# A nanobody against a Bacteroides PepSY-like protein

The target is a beta-lactamase-inhibitor-like PepSY-like domain-containing protein from an unclassified Bacteroides: MNNFFHKLVKGNSITPPVKVQDALRENFMPLNIEWFIRDHFYEAVFYVEQREYLARFEPDGNMVDFRINLPLDALPERIKKSALSKGEIMNTVEIHAGEAVSYEIIYRNKKFQRFITIFNQDGSEALGKPL

The starting binder is a nanobody: QVQLVESGGGLVQAGGTLKLSCAASGSIASFAKMAWYRQAPGKQRELVASINANGSTKYADSVKGRFTISKDNAENTLYLRMNSLKPEDTAVYYCKALTDLLLDGEDYWGQGTQVTVSS

This is the structural model for those sequences.
Amino acid sequence: MNNFFHKLVKGNSITPPVKVQDALRENFMPLNIEWFIRDHFYEAVFYVEQREYLARFEPDGNMVDFRINLPLDALPERIKKSALSKGEIMNTVEIHAGEAVSYEIIYRNKKFQRFITIFNQDGSEALGKPL
Amino acid sequence: QVQLVESGGGLVQAGGTLKLSCAASGSIASFAKMAWYRQAPGKQRELVASINANGSTKYADSVKGRFTISKDNAENTLYLRMNSLKPEDTAVYYCKALTDLLLDGEDYWGQGTQVTVSS
């Protein structure tokens, strides 16, 4: 089972307010839930149908966004084409914020330098940096 | 690597209106949060308003009903519409962005724009 988000989150797991726990289960059918606090958000890392998710909640239970760690073959063709033009794809994440969808891609160039880039749904670049 | 530039500040009489803008060098649709802060002379910087990636907003009690935060993802610009201005709103106003690449949150700040409200 993929553990990309588990390797990235920091700190000890916590127990959030029940309202936040309920909000997660209202939005997903989650398995193996672990909760963390980061930047004033409650973050859940969990699995749905063997895919790793990370979802962020405000203390009142409002879901701010969520992330899905995807296999390469699940990327929309437009995004895959944009990412492959930059190098070898190392990891792919689909990000949902309200109605907006974007893709966070880790790639490696021919010199083995790693980069991370968020692509907008239309395939244009939104934000990036070297790793 | 994110650059934020505020504009729209100035001198205004009490009861007046100002609209602040914060232009970003990148796509703001990917930011986890954007916010306006202000700092009056001799005081700590304080949150005025924030907007999350999903569009939800929060306001300091002192500005609720008078100020409106909004963003335009197509123009990569954050706004603060300030109505019914009071002398106590006098401060330098700063734009803040929180990015979250690889779950590694980073804050970016603009240089600020002065708002002065005369009685």

The site combines strand residues, both nonpolar (L54, V64, I116, I118) and charged (R38, R56, E58, R67), with helical F4 and L8. Numbering runs sequentially along each chain, without antibody conventions. Structures and outcomes are computed, not measured, with each change judged by how a predictive model rates the interface. Each round alters the incumbent, the best binder so far.

## Round 1: K to I at position 33, L to N at 101, L to V at 102, L to Q at 103

Binder K33 grazes target F41, while the CDR3 leucines cover a nonpolar surface including target L8, L54 and I116. The variant underperforms badly in silico. No reliable pose emerges, plausibly because polar amides suit that surface poorly.

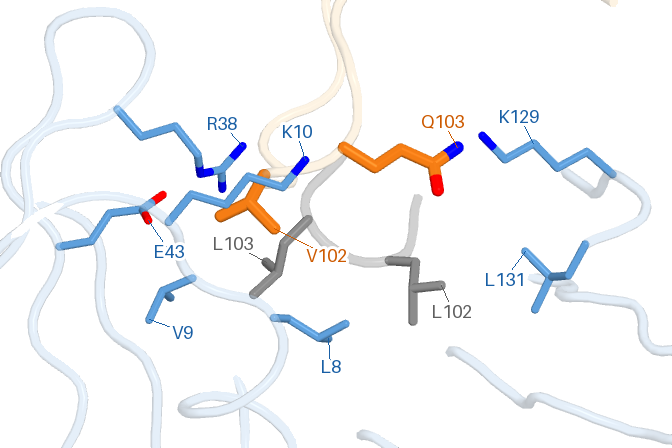
Replacements at 102 and 103, overlaid on the earlier pose near target L8, R38 and L131, with old side chains gray, new ones orange and target residues blue. Only one of the repeated predictions is pictured each time, with dashes for its possible hydrogen bonds; only those that persist from model to model count as bonds in the text.

## Round 2: S to M at position 27, K to S at 58

Binder S27 shares a backbone hydrogen bond with target A126, and binder K58 pairs with target E58. In silico, the result underperforms by a wide margin. Its placement is uncertain, though serine cannot preserve the salt bridge.

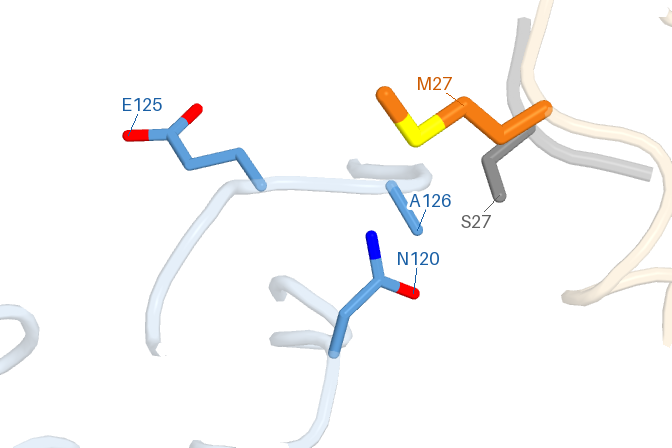
The replacement at 27, beside target N120, E125 and A126.

## Round 3: S to Y at position 30, F to I at 31, A to I at 32, N to Y at 52

Binder S30 meets target I118, F31 and A32 brush target L127 and R56, and N52 hydrogen-bonds to target E58. This design holds level with the incumbent in silico and is not kept. Binder I32 and Y52 reach target F41, but lost contacts with target A126 and L127 may offset that gain.

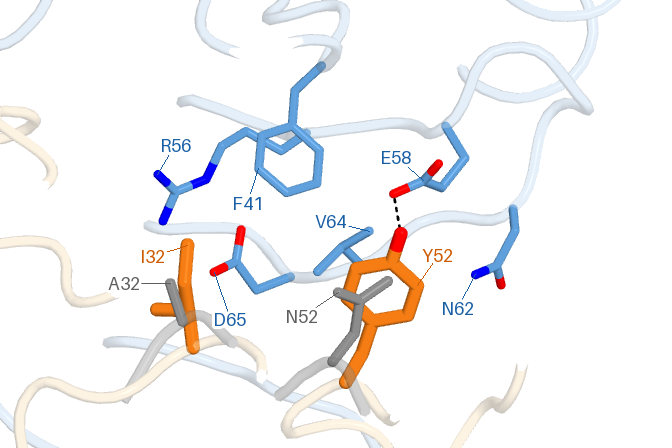
Replacements at 32 and 52, with target F41, R56, E58 and V64.

## Round 4: N to K at position 52, D to Y at 100, L to N at 101, G to E at 105

Binder N52 bonds to target E58, D100 pairs with target R38, R56 and R67, L101 lies against target I116, and G105 skims target D39. The combination underperforms severely in silico. It has no dependable pose; sacrificing salt bridges and nonpolar packing together is a possible cause.

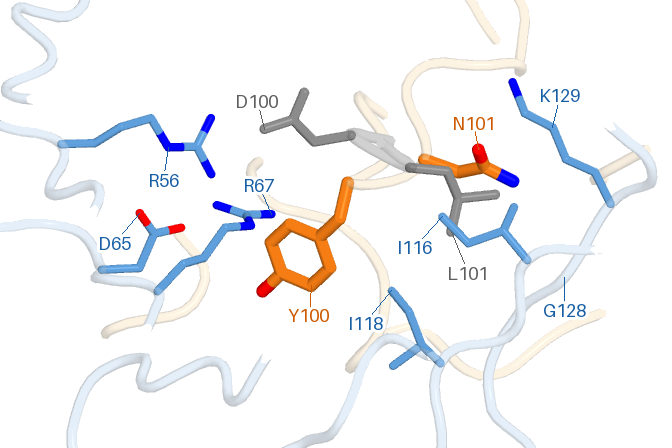
Replacements at 100 and 101, overlaid on the earlier pose near target R56, R67 and I116.

## Round 5: S to Y at position 30, N to Y at 52, L to I at 101, G to P at 105

Binder S30 touches target I118, N52 meets target E58 and V64, L101 spans target I116 to K129, and G105 grazes target R38. The variant outperforms in silico and becomes the incumbent, with all four replacements.

Binder Y30 extends to target A126 and L127, Y52 adds target F41, and I101 keeps target I116 and I118. Aromatic packing may help, and proline may stiffen CDR3. Both tyrosines also appear in the level round 3, so they do not guarantee a gain.

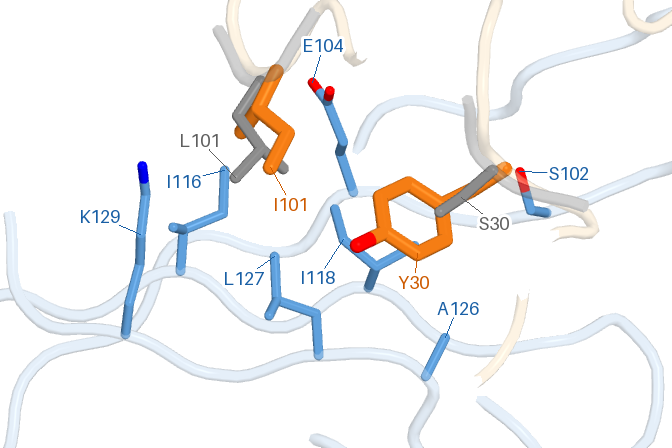
Replacements at 30 and 101, with target I116, I118, A126 and L127.

## Round 6: A to L at position 53, S to L at 56, L to V at 102, L to F at 103

Binder A53 brushes target A97, S56 bonds to target N62, and the leucines contact target F4 and L8, respectively. These changes underperform heavily in silico. The pose shifts, F103 moves toward target I116 and K129, and binder D100 loses target R38. The ring may fit the leucine's space poorly.

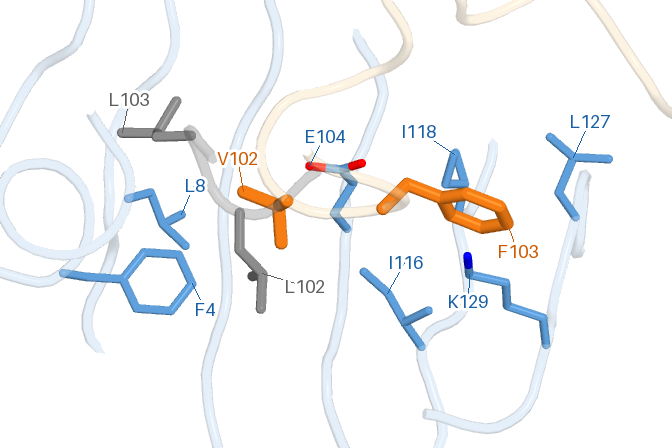
Replacements at 102 and 103 near target F4, L8 and I116, with the old binder overlaid on the new pose.

## Round 7: I to M at position 101, L to Y at 103

Binder I101 rests on target I116 and I118, and L103 sits among target L8, R38, L54 and R67. The pair underperforms in silico. Y103 hydrogen-bonds to target R38 and E43, and M101 reaches farther, but binder D100 loses its salt bridge with target R67, which may outweigh the additions.

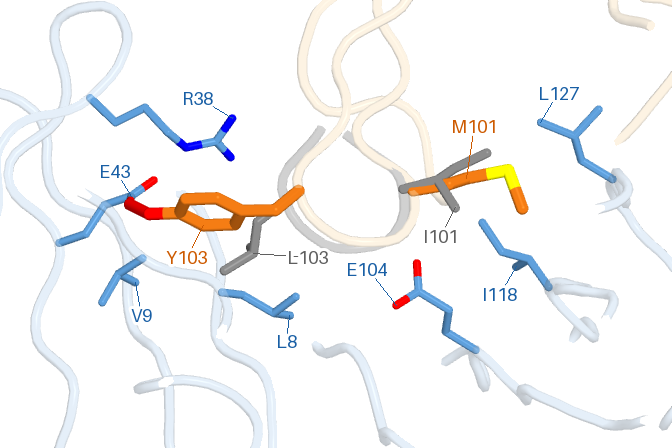
Replacements at 101 and 103, with target R38, E43 and I118.

## Round 8: S to G at position 27, A to L at 53, L to F at 102, L to V at 103

Binder S27 now bonds to target N120, A53 skims target A97, and the leucines engage target F4 and L54, respectively. The variant greatly underperforms in silico. No trustworthy pose remains, hinting that nonpolar character alone is insufficient at 102 and 103.

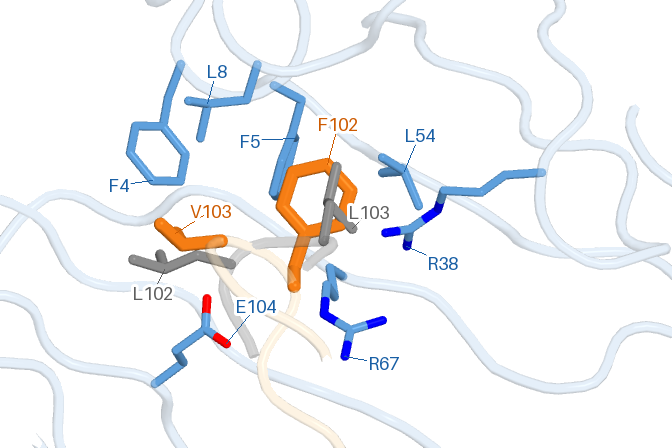
Replacements at 102 and 103, with target F4, L8 and L54.

## Round 9: F to I at position 31, A to I at 32, K to R at 33, I to L at 101

Binder F31 and K33 lack stable contacts, A32 grazes target R56, and I101 meets target I116 and I118. In silico, this set underperforms. I32 gains target F41, but L101 leaves target I118 and binder Y30 leaves target A126 and L127, perhaps loosening that edge.

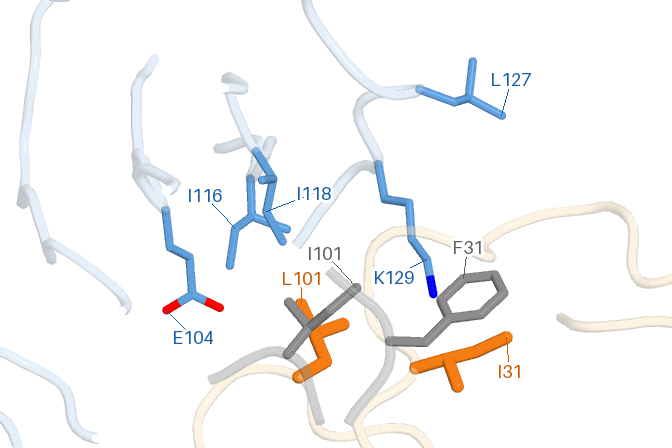
Replacements at 31 and 101, with target I116, I118 and L127.

## Round 10: D to T at position 100, L to G at 102

Binder D100 pairs with the target arginines, and L102 contacts target F4, I106, I116 and L131. The incumbent stays, as the variant underperforms in silico. Backbone hydrogen bonds survive and T100 bonds to target R56, but the salt bridges and leucine packing vanish, suggesting that these side chains matter.

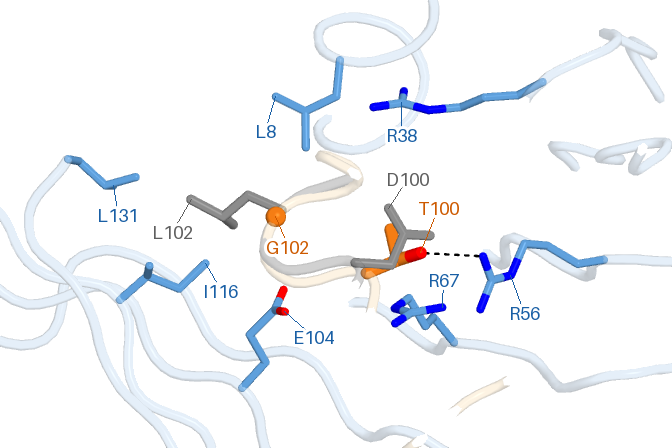
Replacements at 100 and 102, with target R56, R67 and E104.

## Round 11: S to K at position 27, Y to W at 52, L to I at 102, L to G at 103

Binder S27 bonds to target N120, Y52 lies against target F41, and the leucines cover target F4, L8 and L54. The design underperforms sharply in silico. In a shifted pose, W52 retains target F41, but G103 makes only glancing contacts, probably depriving CDR3 of an anchor.

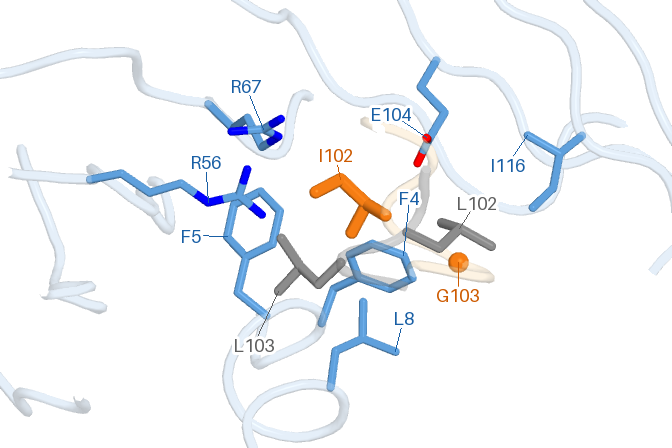
Replacements at 102 and 103, with target F4, F5 and L8.

## Round 12: S to G at position 56, D to Y at 100, L to S at 102, E to V at 106

Binder S56 bonds to target N62, D100 faces the target arginines, L102 touches target I116, and E106 skims target K129. Together the replacements underperform in silico. Y100 rests on target F41 and R56, while S102 keeps only its backbone bond. As in round 10, lost charge and packing are likely causes.

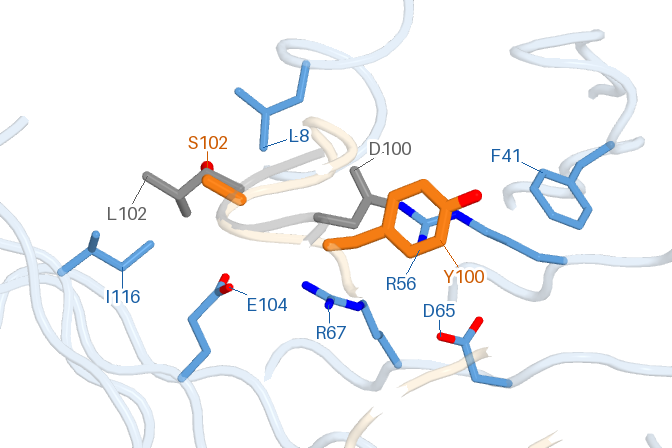
Replacements at 100 and 102, with target F41, R56 and E104.

## Round 13: Y to K at position 52, N to Q at 54

Binder Y52 contacts target F41, E58 and V64, and N54 bonds to the backbone of target M63. In silico the pair underperforms drastically. The pose is unresolved; lysine may substitute poorly for the ring, or glutamine may overshoot its partner.

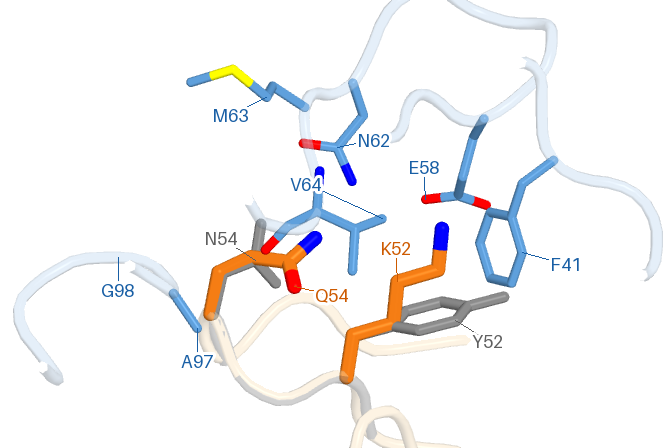
Replacements at 52 and 54, overlaid on the earlier pose near target F41, E58 and M63.

## Round 14: Y to I at position 30, F to I at 31, Y to N at 52, I to L at 101

Binder Y30 covers target I118, A126 and L127, F31 has no steady partner, Y52 meets target F41, and I101 touches target I116. This variant underperforms markedly in silico. L101 spreads farther, but I30 keeps only target I118 and N52 gives up target F41, consistent with the tyrosines being useful.

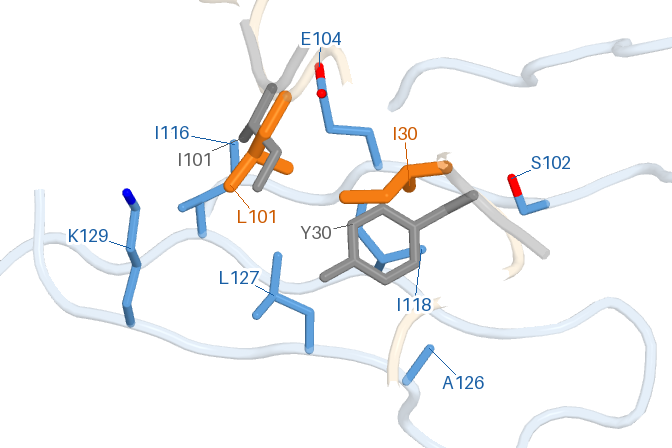
Replacements at 30 and 101, with target I118, A126 and L127.

## Round 15: A to I at position 32, T to V at 99

Binder A32 brushes target R56, and T99 has no stable contact. The pair outperforms by a wide margin in silico, and both replacements enter the incumbent.

I32 lies against target F41 and R56, and binder N54 gains a backbone hydrogen bond with target V64. V99 has no steady partner but might shape CDR3. Since I32 also appears in rounds 3 and 9 without improvement, it cannot take sole credit.

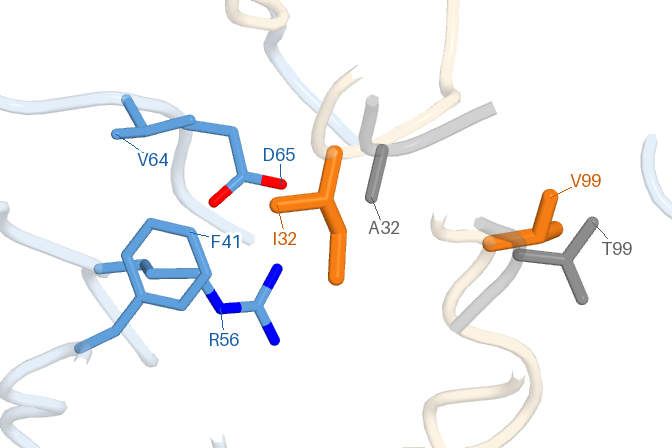
Replacements at 32 and 99, with target F41, R56 and V64.

## Round 16: S to Y at position 27, N to D at 54, S to N at 56, D to Q at 100

Binder S27 bonds to target N120, N54 and S56 to target N62, and D100 pairs with target R38 and R56. The result underperforms steeply in silico. No credible pose is found, possibly because several polar pairings are disturbed at once.

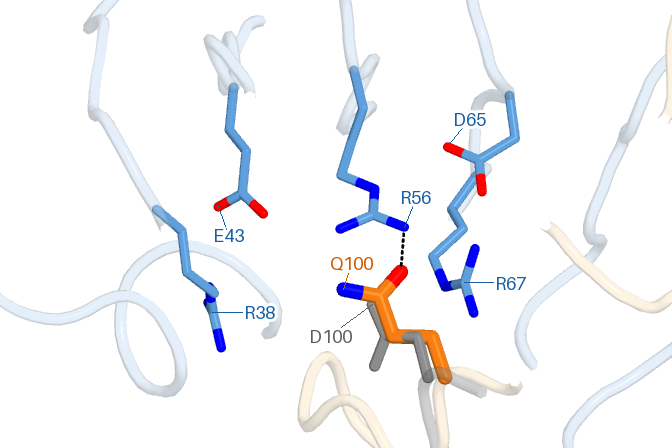
The replacement at 100, with target R38, R56 and R67.

## Round 17: S to R at position 27, S to L at 56, K to I at 58, L to K at 103

Binder S27, S56 and K58 pair with target N120, N62 and E58, respectively, while L103 contacts target F5, L8, L54 and R67. In silico, the variant underperforms badly. Its pose is uncertain, though lysine near the target arginines would plausibly be repelled.

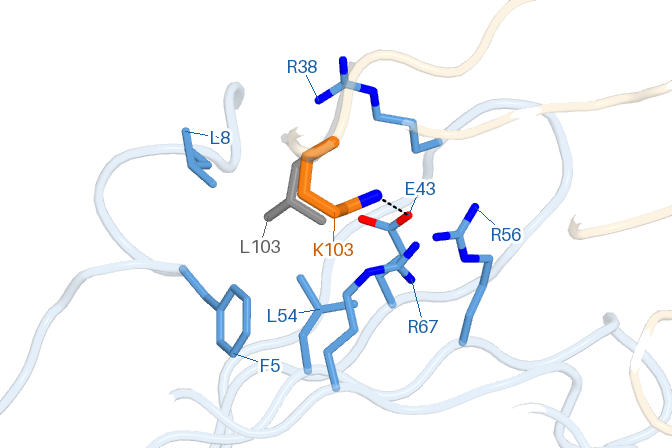
The replacement at 103, with target L8, R38, L54 and R67.

## What this target wants from a binder

The best design comes from round 15 and far outperforms the start in silico, with a confidently predicted interface: QVQLVESGGGLVQAGGTLKLSCAASGSIAYFIKMAWYRQAPGKQRELVASIYANGSTKYADSVKGRFTISKDNAENTLYLRMNSLKPEDTAVYYCKALVDILLDPEDYWGQGTQVTVSS

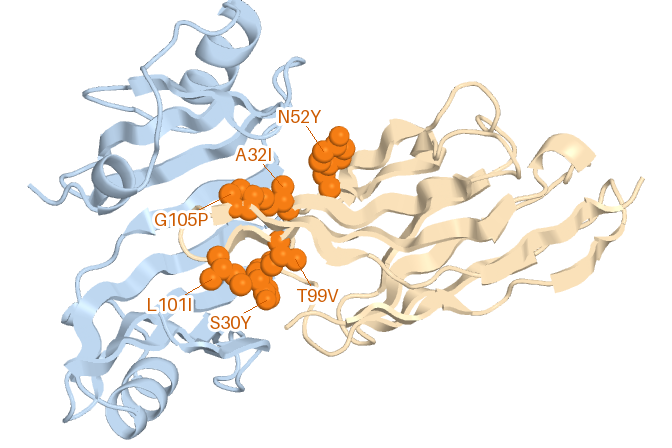
The final complex, with target pale blue, binder pale orange and side chains that differ from the start as orange spheres.

The predictions favor a nonpolar CDR3 tip: I101 against target I116 and L127, L102 against target F4, L8 and I106, and L103 against target F5, L8 and L54. Beside it, they favor acidic D100 facing target R38 and R56.

Around target F41, the preferred binder residues are nonpolar I32 and aromatic Y52, while Y30 covers target I118. Small polar S27, N54 and S56 supply hydrogen bonds, and basic K58 pairs with target E58. V99 and P105 accompany the gains, though no replacement is tested alone.

The predictions disfavor designs that remove the charge at 100, put lysine at 52, or exchange the leucines at 102 and 103, whether for smaller, polar or aromatic residues.